Redesigning a Minibinder Against an Anaerobacillus Cytochrome c

The target is a cytochrome c from Anaerobacillus, and the sequence used may be one domain of it. Cytochromes c are electron carriers that hold heme through a Cys-X-X-Cys-His motif, here residues 37 to 41.

Target sequence: MKKAIILIASSLFLVACNSEAATLRENETITLFNKNCAGCHGLELNGTGLASGIRGLKKNDILHSIINGDEGMEANILTGENAERVATWVSKQK

The binder is an 84-residue minibinder, changed by one or two substitutions at a time, each tried on the best design so far, called the working design.

Starting binder sequence: SSDEPVATVTIGGKEYEVFESKITQALGLRSKEDPNNAFEAWLDDGNLVIKPMAFKDGKAPMVDFKFSPEDLEKLQKLIEELLQ

Here is the predicted structure of the unmutated complex.
Amino acid sequence: MKKAIILIASSLFLVACNSEAATLRENETITLFNKNCAGCHGLELNGTGLASGIRGLKKNDILHSIINGDEGMEANILTGENAERVATWVSKQK
Amino acid sequence: SSDEPVATVTIGGKEYEVFESKITQALGLRSKEDPNNAFEAWLDDGNLVIKPMAFKDGKAPMVDFKFSPEDLEKLQKLIEELLQ
């Protein structure tokens, strides 16, 4: 298996040890979103071919979907405080 | 906005445009040859996580890849040698 190997970005990140645009910031809530949500809803929350955009939604509607699921979305993707934090964070992205 | 790439990288002889999302503090990599061939990258506990965006068969990958910067350099060098 020689061709489809993941070689992205390590040199880019290392080269960009400058404080500029290549810096990725650690944020627990955003990390939870990226890990559990962004693959379907997109890194810009505008949706993908897999799921709709989620900008402009209200926190309680987002939390309800996270806990109970929605069409095409599994229930309990996150629970408890983590679900609350992600729902709050998403609701603030216009 | 994420409409302007911040860099271009070459992986396996193919060019990828690198886009930054300030909202999710992540990078998106999109193949110039096939814009539907894309990856996401972010930091998790100081490690670079790379996740394919290709959920085209209806199931997301269950495992993200995590690499330290040192491991990425080693892996890159090894693969370059193998692909020559």

The site on the target combines helical residues around the heme motif (Asn27, Ile30, Thr31, Phe33, Asn34, Lys35, Ala38, Gly39 and, further along, Trp89) with loop residues (Gly42 to Leu45, Thr48 to Leu50, Arg55 and Gln93). It offers greasy patches, glycine-rich backbone, and two opposite charges, Lys35 and Glu44. Structures and outcomes here are all computed, not measured: each outcome reflects how a structure prediction model rated the variant's interface. The model gave the starting design no pose it was sure of, so its contacts cannot be described at the outset.

1. The first step made two substitutions in the binder, Leu27 to Lys on strand 3 and Phe55 to Tyr in a loop. One replaced a greasy side chain with a charged one; the other added a hydroxyl to an aromatic ring. The pair scored below the starting design, which remained the working design. Neither new residue was placed with confidence. A buried charge at position 27 may have been unfavorable, but the two effects cannot be separated.

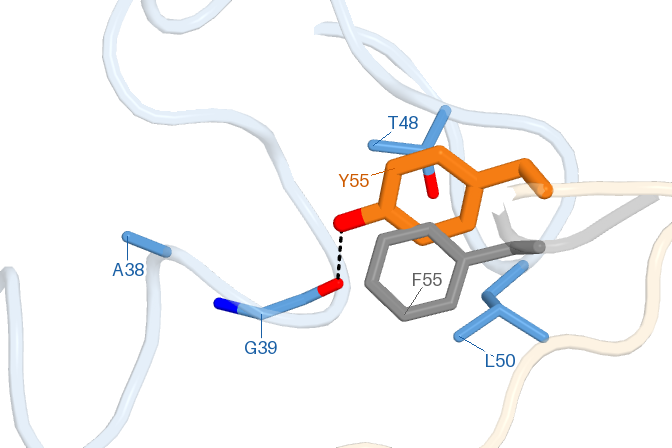
Close-up of the binder's Phe55 to Tyr, with the old side chain in gray, the new one in orange and the target's Ala38, Gly39, Thr48 and Leu50 in blue; the old binder is laid onto the new pose. These views use one predicted model apiece and draw its polar contacts as dashes; the text follows the consensus of the predictions, so the two can differ.

2. Next came Thr24 to His and Gly46 to Tyr, both in binder loops. Thr24 is small, with a hydroxyl, while Gly46 has no side chain at all, so both positions gained a ring. This variant was also predicted to destabilize the complex, and neither substitution was kept. The pose stayed uncertain, so no contact explains the loss; added bulk at either loop position is one possible cause.

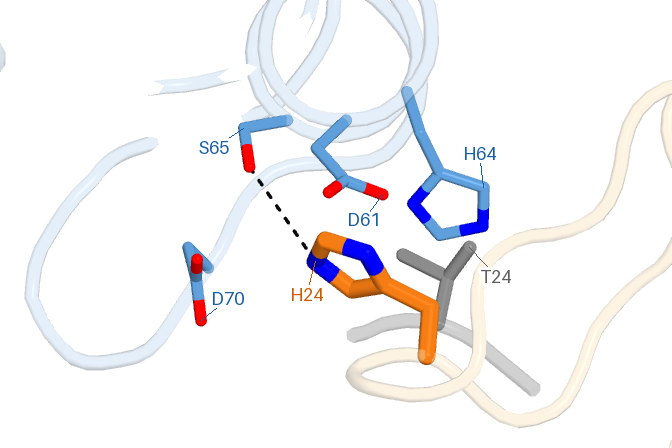
Close-up of the binder's Thr24 to His, with the target's Asp61, His64, Ser65 and Asp70 drawn and the old binder laid onto the new pose.

3. The third step was a single substitution, Ala26 to Leu on strand 3, which enlarged a small greasy side chain without changing its character. The variant scored below the working design and was set aside. Because polarity barely changed, size is the likelier problem, though without a trustworthy pose it is unclear what the larger side chain would have met.

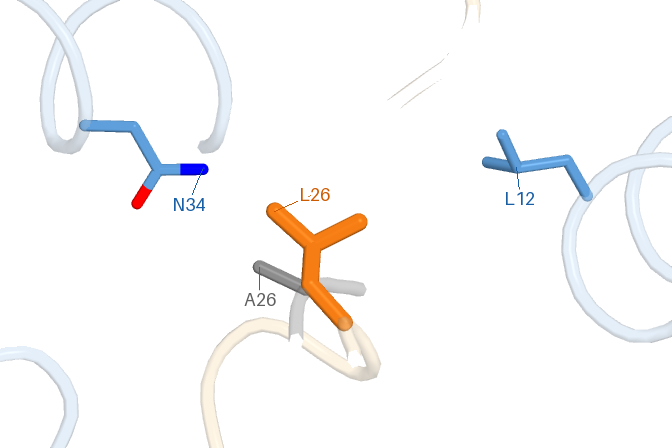
Close-up of the binder's Ala26 to Leu, with the target's Leu12 and Asn34 drawn and the old binder laid onto the new pose.

4. Asp64 to Tyr followed, in a loop well along the binder chain. It removed a negative charge and put in a large aromatic ring with a hydroxyl. The model rated the complex as less stable than before, and Asp64 stayed. No dependable contact was seen for either residue, so the result shows only that this exchange was unfavorable, not whether charge or size was responsible.

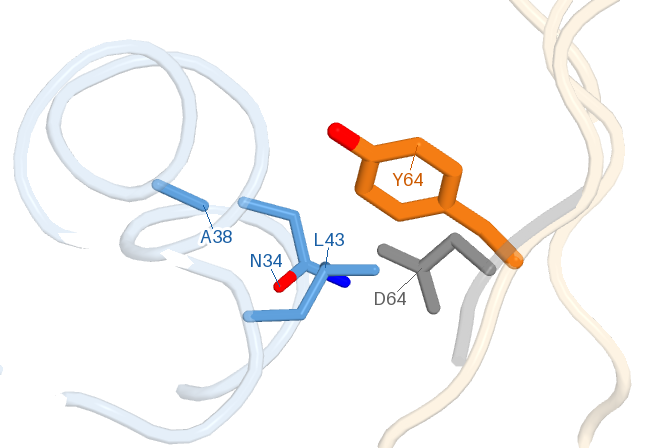
Close-up of the binder's Asp64 to Tyr, with the target's Asn34, Ala38 and Leu43 drawn and the old binder laid onto the new pose.

5. The fifth step returned to loop position 24 with Thr24 to Asn, this time alone. Asparagine is closer to threonine in size than histidine is, but it swaps the hydroxyl and methyl for an amide. It too was predicted to weaken binding, and threonine was retained. The pose was again unreliable; the loss may reflect the missing hydroxyl, the missing methyl, or both.

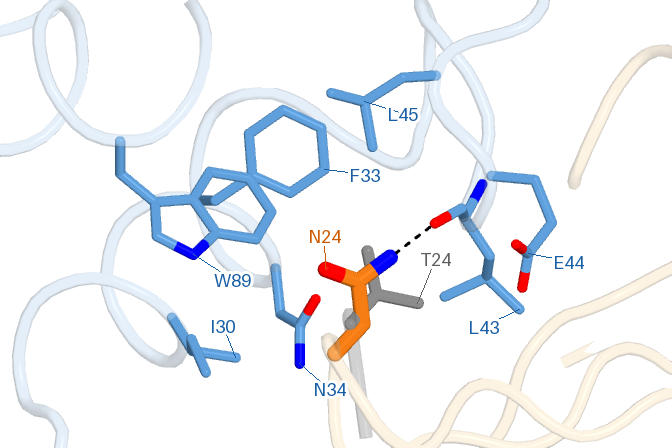
Close-up of the binder's Thr24 to Asn, with the target's Ile30, Phe33, Asn34, Leu43, Glu44, Leu45 and Trp89 drawn and the old binder laid onto the new pose.

6. Two strand residues were changed together: Leu29 to Arg on strand 3 and Leu43 to Val on strand 4. The first put a long, positively charged side chain where a greasy one had been; the second only trimmed a greasy one. Together they scored below the working design, which was left unaltered. Neither position had a confident contact. The new charge is the more drastic change, but the pair does not show which substitution did the harm.

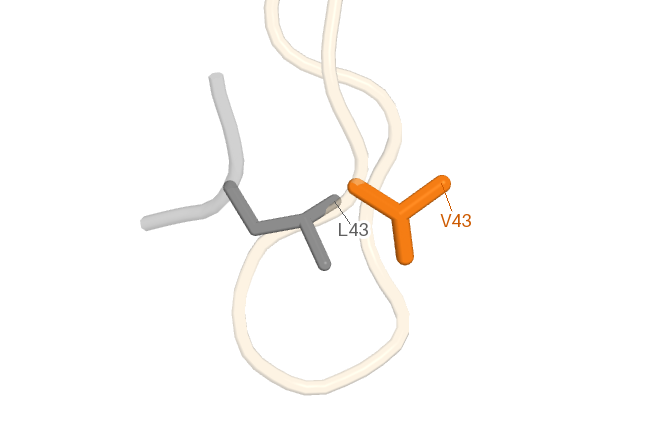
Close-up of the binder's Leu43 to Val, with the old binder laid onto the new pose and no target residue close enough to be drawn.

7. Ile23 to Leu, in the loop just before strand 3, was about as gentle as a substitution can be: the two side chains have the same atoms and differ only in where they branch. The variant scored far above the starting design and became the new working design, carrying Leu23 forward. The model now gave a pose with readable contacts, in which Leu23 lay against the target's Glu44 and Trp89. The altered branching may suit the greasy surface of Trp89 better, but with no earlier pose to compare, this remains a guess.

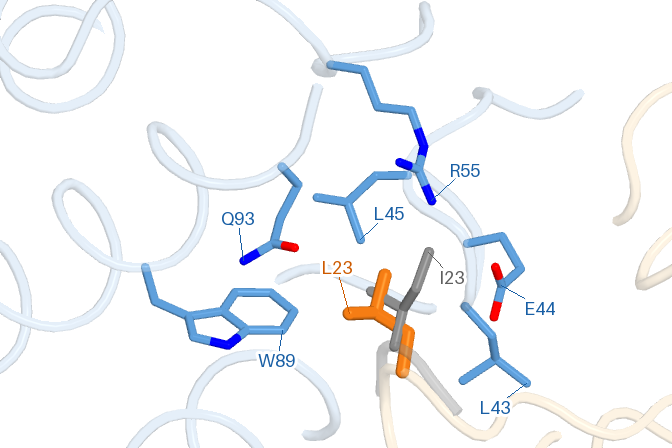
Close-up of the binder's Ile23 to Leu, with the target's Leu43, Glu44, Leu45, Arg55, Trp89 and Gln93 drawn.

8. With contacts now visible, Ala54 to Asn and Ala60 to Gly were tried together, both in binder loops. Ala54 shared a backbone-to-backbone hydrogen bond with the target's Gly39 and nestled against Thr48 and Leu50; Ala60 only grazed Leu50. The double variant was predicted to destabilize the complex severely, and both alanines stayed. Asn54 kept just a marginal touch on Leu50, and Gly60 had no steady contact. Phe55 came to rest on Thr48 but lost its backbone hydrogen bond with Gly49, while Lys51 and Met53 lost their contacts with Lys35 and Leu43. A larger, polar side chain at 54 may have disturbed the close approach, though the pairing leaves this unproven.

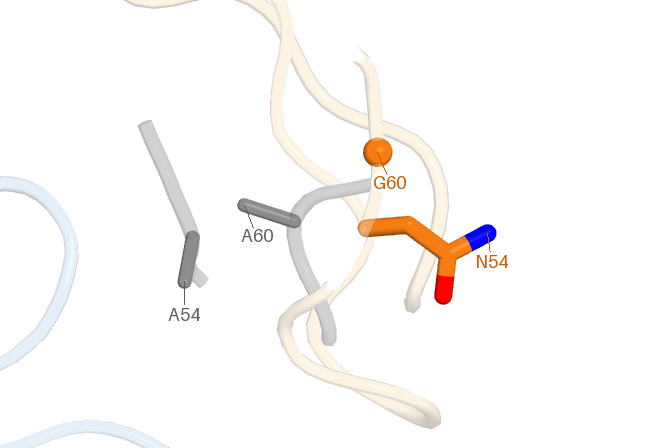
Close-up of the binder's Ala54 to Asn and Ala60 to Gly, with the old binder laid onto the new pose and no target residue close enough to be drawn.

9. Met53 to Ala and Gly58 to Pro altered the same loop region. Met53 covered the target's Gly39 and Leu43, and Gly58 lightly touched Gly49 and Leu50. The combination scored below the working design, so neither was adopted. Ala53 made no steady contact, and Pro58 kept only a faint one with Leu50. Elsewhere, Lys51 came away from Lys35, and the backbone hydrogen bonds from Phe55 and Lys56 to Gly49 were gone. Alanine is probably too short to replace methionine's greasy reach, but proline's rigidity could also have contributed.

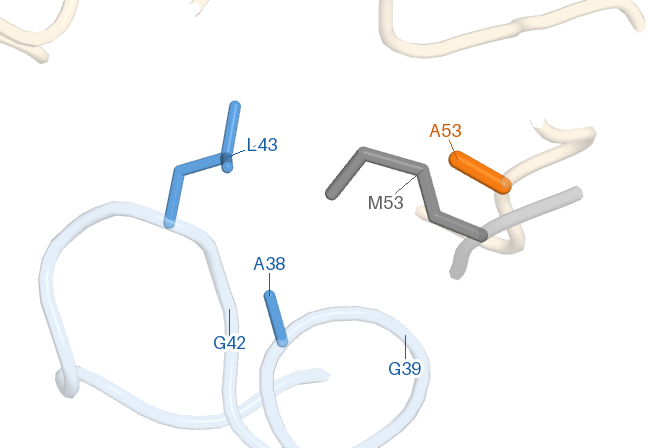
Close-up of the binder's Met53 to Ala, with the target's Ala38, Gly39, Gly42 and Leu43 drawn.

10. This step combined Ser2 to Asn, near the binder's start, with Met53 to Tyr. Ser2 rested on the target's Glu44, and Met53 again covered Gly39 and Leu43. The outcome was a large predicted loss, and the working design was unchanged. The model no longer placed either residue reliably. Tyrosine is bulkier, stiffer and more polar than methionine, which may suit the glycine-lined surface poorly, but the change at Ser2 prevents a firm assignment.

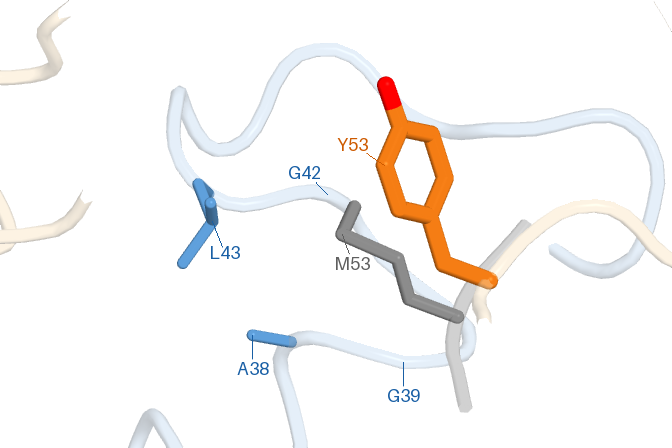
Close-up of the binder's Met53 to Tyr, with the target's Ala38, Gly39, Gly42 and Leu43 drawn.

11. Phe55 to Gln tested loop position 55 alone. The phenylalanine's listed contact was a backbone-to-backbone hydrogen bond with the target's Gly49, not one made by its ring. Even so, the variant scored far below the working design, and phenylalanine was kept. Gln55 preserved that hydrogen bond, while the neighboring Met53 lost its contact with Gly39. The interface contacts do not fully explain so large a drop; the exchange of a greasy aromatic ring for a polar amide may matter to the loop itself.

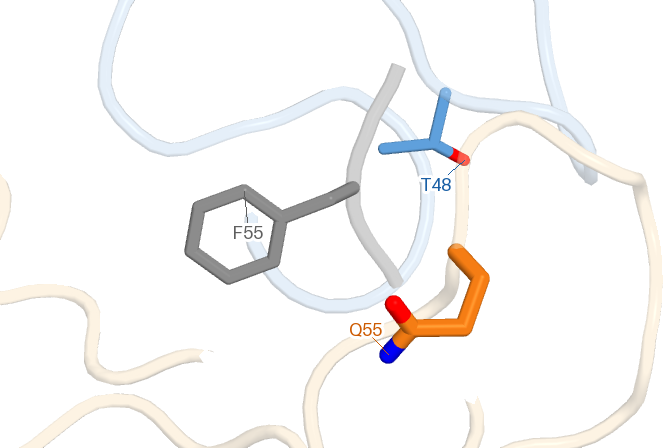
Close-up of the binder's Phe55 to Gln, with the target's Thr48 drawn.

12. Trp42 to Phe, on strand 4, exchanged one aromatic side chain for a smaller one. Trp42 lay against the target's Asn34 and Lys35. The change was predicted to stabilize the complex, and Phe42 joined Leu23 in the working design. Phe42 touched the same two residues, while at the binder's start Ser1 replaced Ser2 against Glu44. Since the main contacts hardly differed, they do not account for the gain; a slimmer ring may simply fit with less crowding.

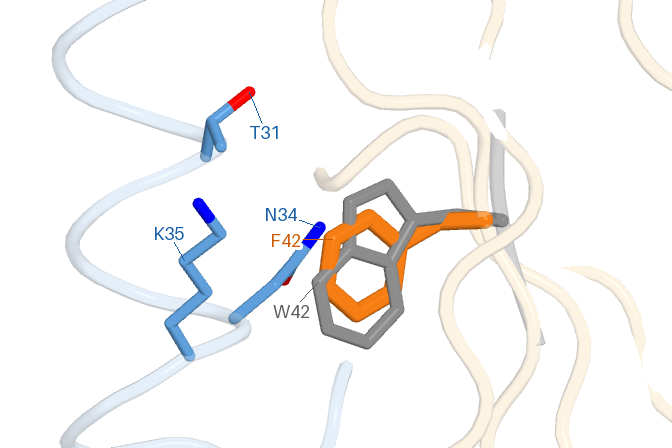
Close-up of the binder's Trp42 to Phe, with the target's Thr31, Asn34 and Lys35 drawn.

13. Glu40 to Phe, also on strand 4, replaced a negative charge with a greasy ring. Glu40 had touched only the target's Leu43. The result was essentially level with the working design, so the substitution was not carried forward. Phe40 nevertheless reached Asn34, Ala38 and Gly39 as well as Leu43, and Gln25 gained a hydrogen bond to Asn27 and contact with Ile30. Against that, Ser1 and Ser21 both left Glu44. Those losses may have offset the wider greasy contact.

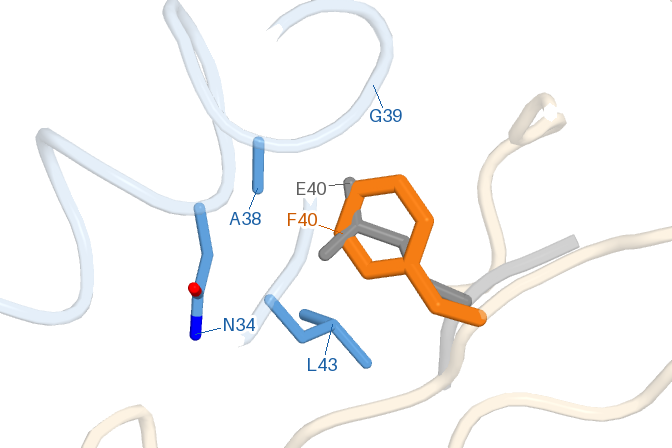
Close-up of the binder's Glu40 to Phe, with the target's Asn34, Ala38, Gly39 and Leu43 drawn.

14. Leu27 to Pro revisited strand 3, where Leu27 made only slight contact with the target's Leu43. The model rated this variant far below the working design, and leucine remained. Pro27 had no reliable placement. So little direct contact was at stake that the cause probably lies within the binder: proline lacks the backbone NH that strands use for hydrogen bonding.

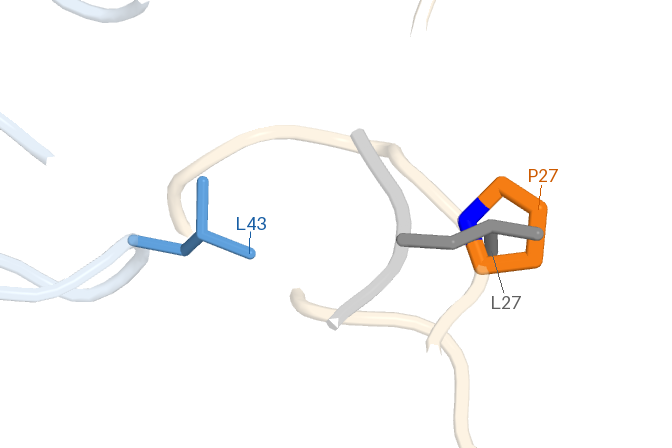
Close-up of the binder's Leu27 to Pro, with the target's Leu43 drawn and the variant laid onto the earlier design's pose.

15. Glu40 to Phe returned, now joined by Met53 to Leu. As before, Glu40 touched the target's Leu43, and Met53 covered Gly39 and Leu43. The pair scored above the working design, and both substitutions were carried forward. Phe40 again spread over Asn34, Ala38, Gly39 and Leu43, while Leu53 kept both of methionine's contacts. Ser2 took up Glu44 as Ser1 and Ser21 left it. Since Phe40 alone had made no real difference, the gain seems to depend on Leu53, perhaps because it is a more compact greasy side chain; Leu53 was never tried without Phe40.

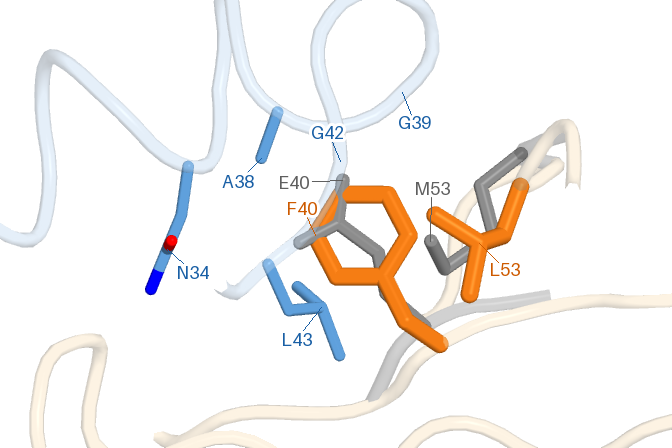
Close-up of the binder's Glu40 to Phe and Met53 to Leu, with the target's Asn34, Ala38, Gly39, Gly42 and Leu43 drawn.

16. Thr24 to Ser removed one methyl group and kept the hydroxyl. Thr24 lay against the target's Phe33 and Leu43, with its backbone hydrogen-bonded to Asn34 and its side chain hydrogen-bonded to the backbone of Leu43. The variant came out about even, so threonine stayed. Ser24 kept both hydrogen bonds and the contact with Leu43, losing only Phe33. The shared hydroxyl is a likely reason the change was tolerated.

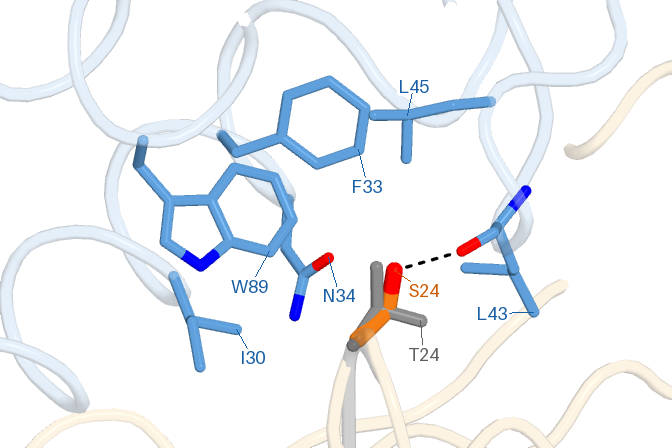
Close-up of the binder's Thr24 to Ser, with the target's Ile30, Phe33, Asn34, Leu43, Leu45 and Trp89 drawn.

17. Ala26 to Pro on strand 3 was paired with Asp44 to Asn on strand 4. Ala26 sat against the target's Leu43; Asp44 touched Thr31 and formed a salt bridge with Lys35. The double variant was predicted to be much less stable, and neither substitution was accepted. Neither new residue had a dependable pose. Asparagine has no charge with which to hold the salt bridge, and proline is a poor strand residue, so either could be to blame.

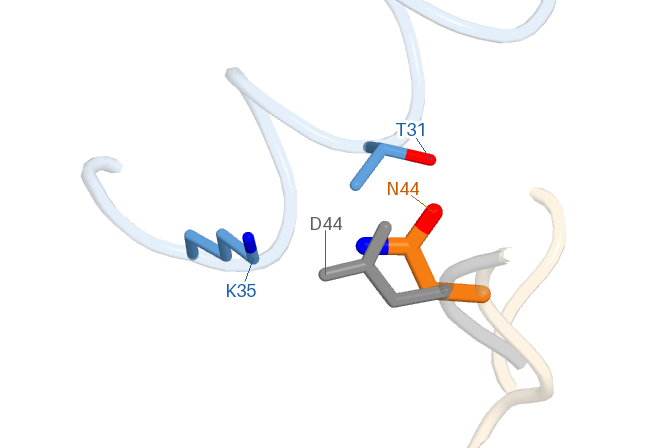
Close-up of the binder's Asp44 to Asn, with the target's Thr31 and Lys35 drawn and the variant laid onto the earlier design's pose.

18. Leu53 to Trp tested a much larger greasy side chain where leucine covered the target's Gly39 and Leu43. It scored below the working design, and leucine held its place. Trp53 still met Leu43 but not Gly39, and the neighboring Ala54 lost its backbone hydrogen bond with Gly39. The bulk of tryptophan probably kept the loop from sitting as close.

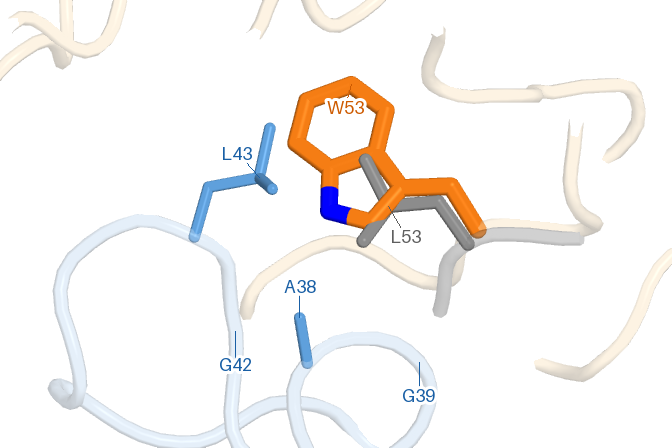
Close-up of the binder's Leu53 to Trp, with the target's Ala38, Gly39, Gly42 and Leu43 drawn.

19. Lys56 to Leu exchanged a charged loop side chain for a greasy one. Lys56 met the target through a backbone-to-backbone hydrogen bond with Gly49. The model expected weaker binding, and lysine was retained. Leu56 only brushed Gly49, without the hydrogen bond. Any residue but proline could offer the same backbone groups, so the contacts do not say why the bond was lost; leucine may have shifted the loop.

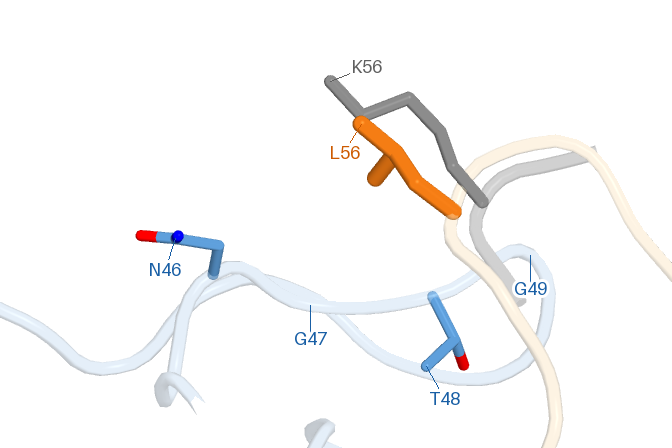
Close-up of the binder's Lys56 to Leu, with the target's Asn46, Gly47, Thr48 and Gly49 drawn.

The best design overall was therefore the one from step 15, which carries Ile23 to Leu, Trp42 to Phe, Glu40 to Phe and Met53 to Leu. It scored far above the starting design, and its predicted interface is a confident one.

Final binder sequence: SSDEPVATVTIGGKEYEVFESKLTQALGLRSKEDPNNAFFAFLDDGNLVIKPLAFKDGKAPMVDFKFSPEDLEKLQKLIEELLQ

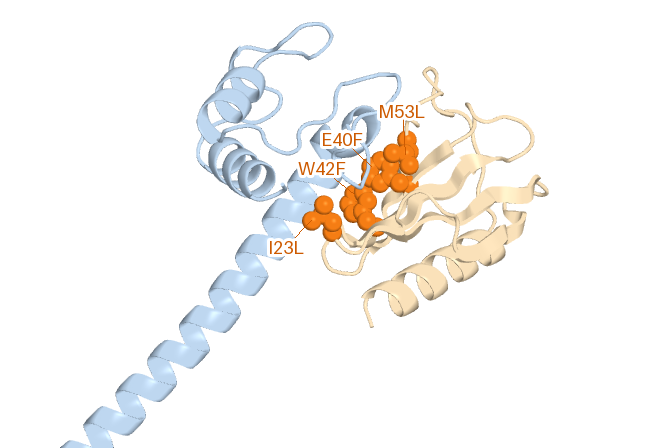
The whole final complex, with the target in pale blue, the binder in pale orange and the side chains that differ from the start shown as orange spheres.

Taken together, the predictions favor a binder that lays compact greasy side chains around the target's Leu43 and Gly39 and brings its own loop backbone close to Gly39 and Gly49. Position 23 favors leucine over isoleucine, set against Glu44 and Trp89. Position 42 favors phenylalanine over tryptophan beside Asn34 and Lys35. At position 40, phenylalanine widens the greasy contact, but helped only together with Leu53. Position 53 wants a mid-sized, flexible greasy side chain: tryptophan was worse, and alanine and tyrosine appeared only in losing pairs.

Polar groups matter where they have a partner. Position 24 favors a small side chain with a hydroxyl, since threonine and serine were nearly equal while asparagine did worse. Asp44 is well matched to the target's Lys35, although its loss was tested only alongside a proline at 26. Ala26 itself is best left small, as leucine there scored lower.

In the loop from 53 to 60, the predictions favor keeping Phe55 and Lys56, whose backbones bond with Gly49, and they suggest keeping Ala54, though it was changed only along with Ala60. Proline is best avoided in strand 3, most clearly at position 27, as are bulky side chains where the loop meets the target's glycines. Whether the final design binds at all is a question for experiment.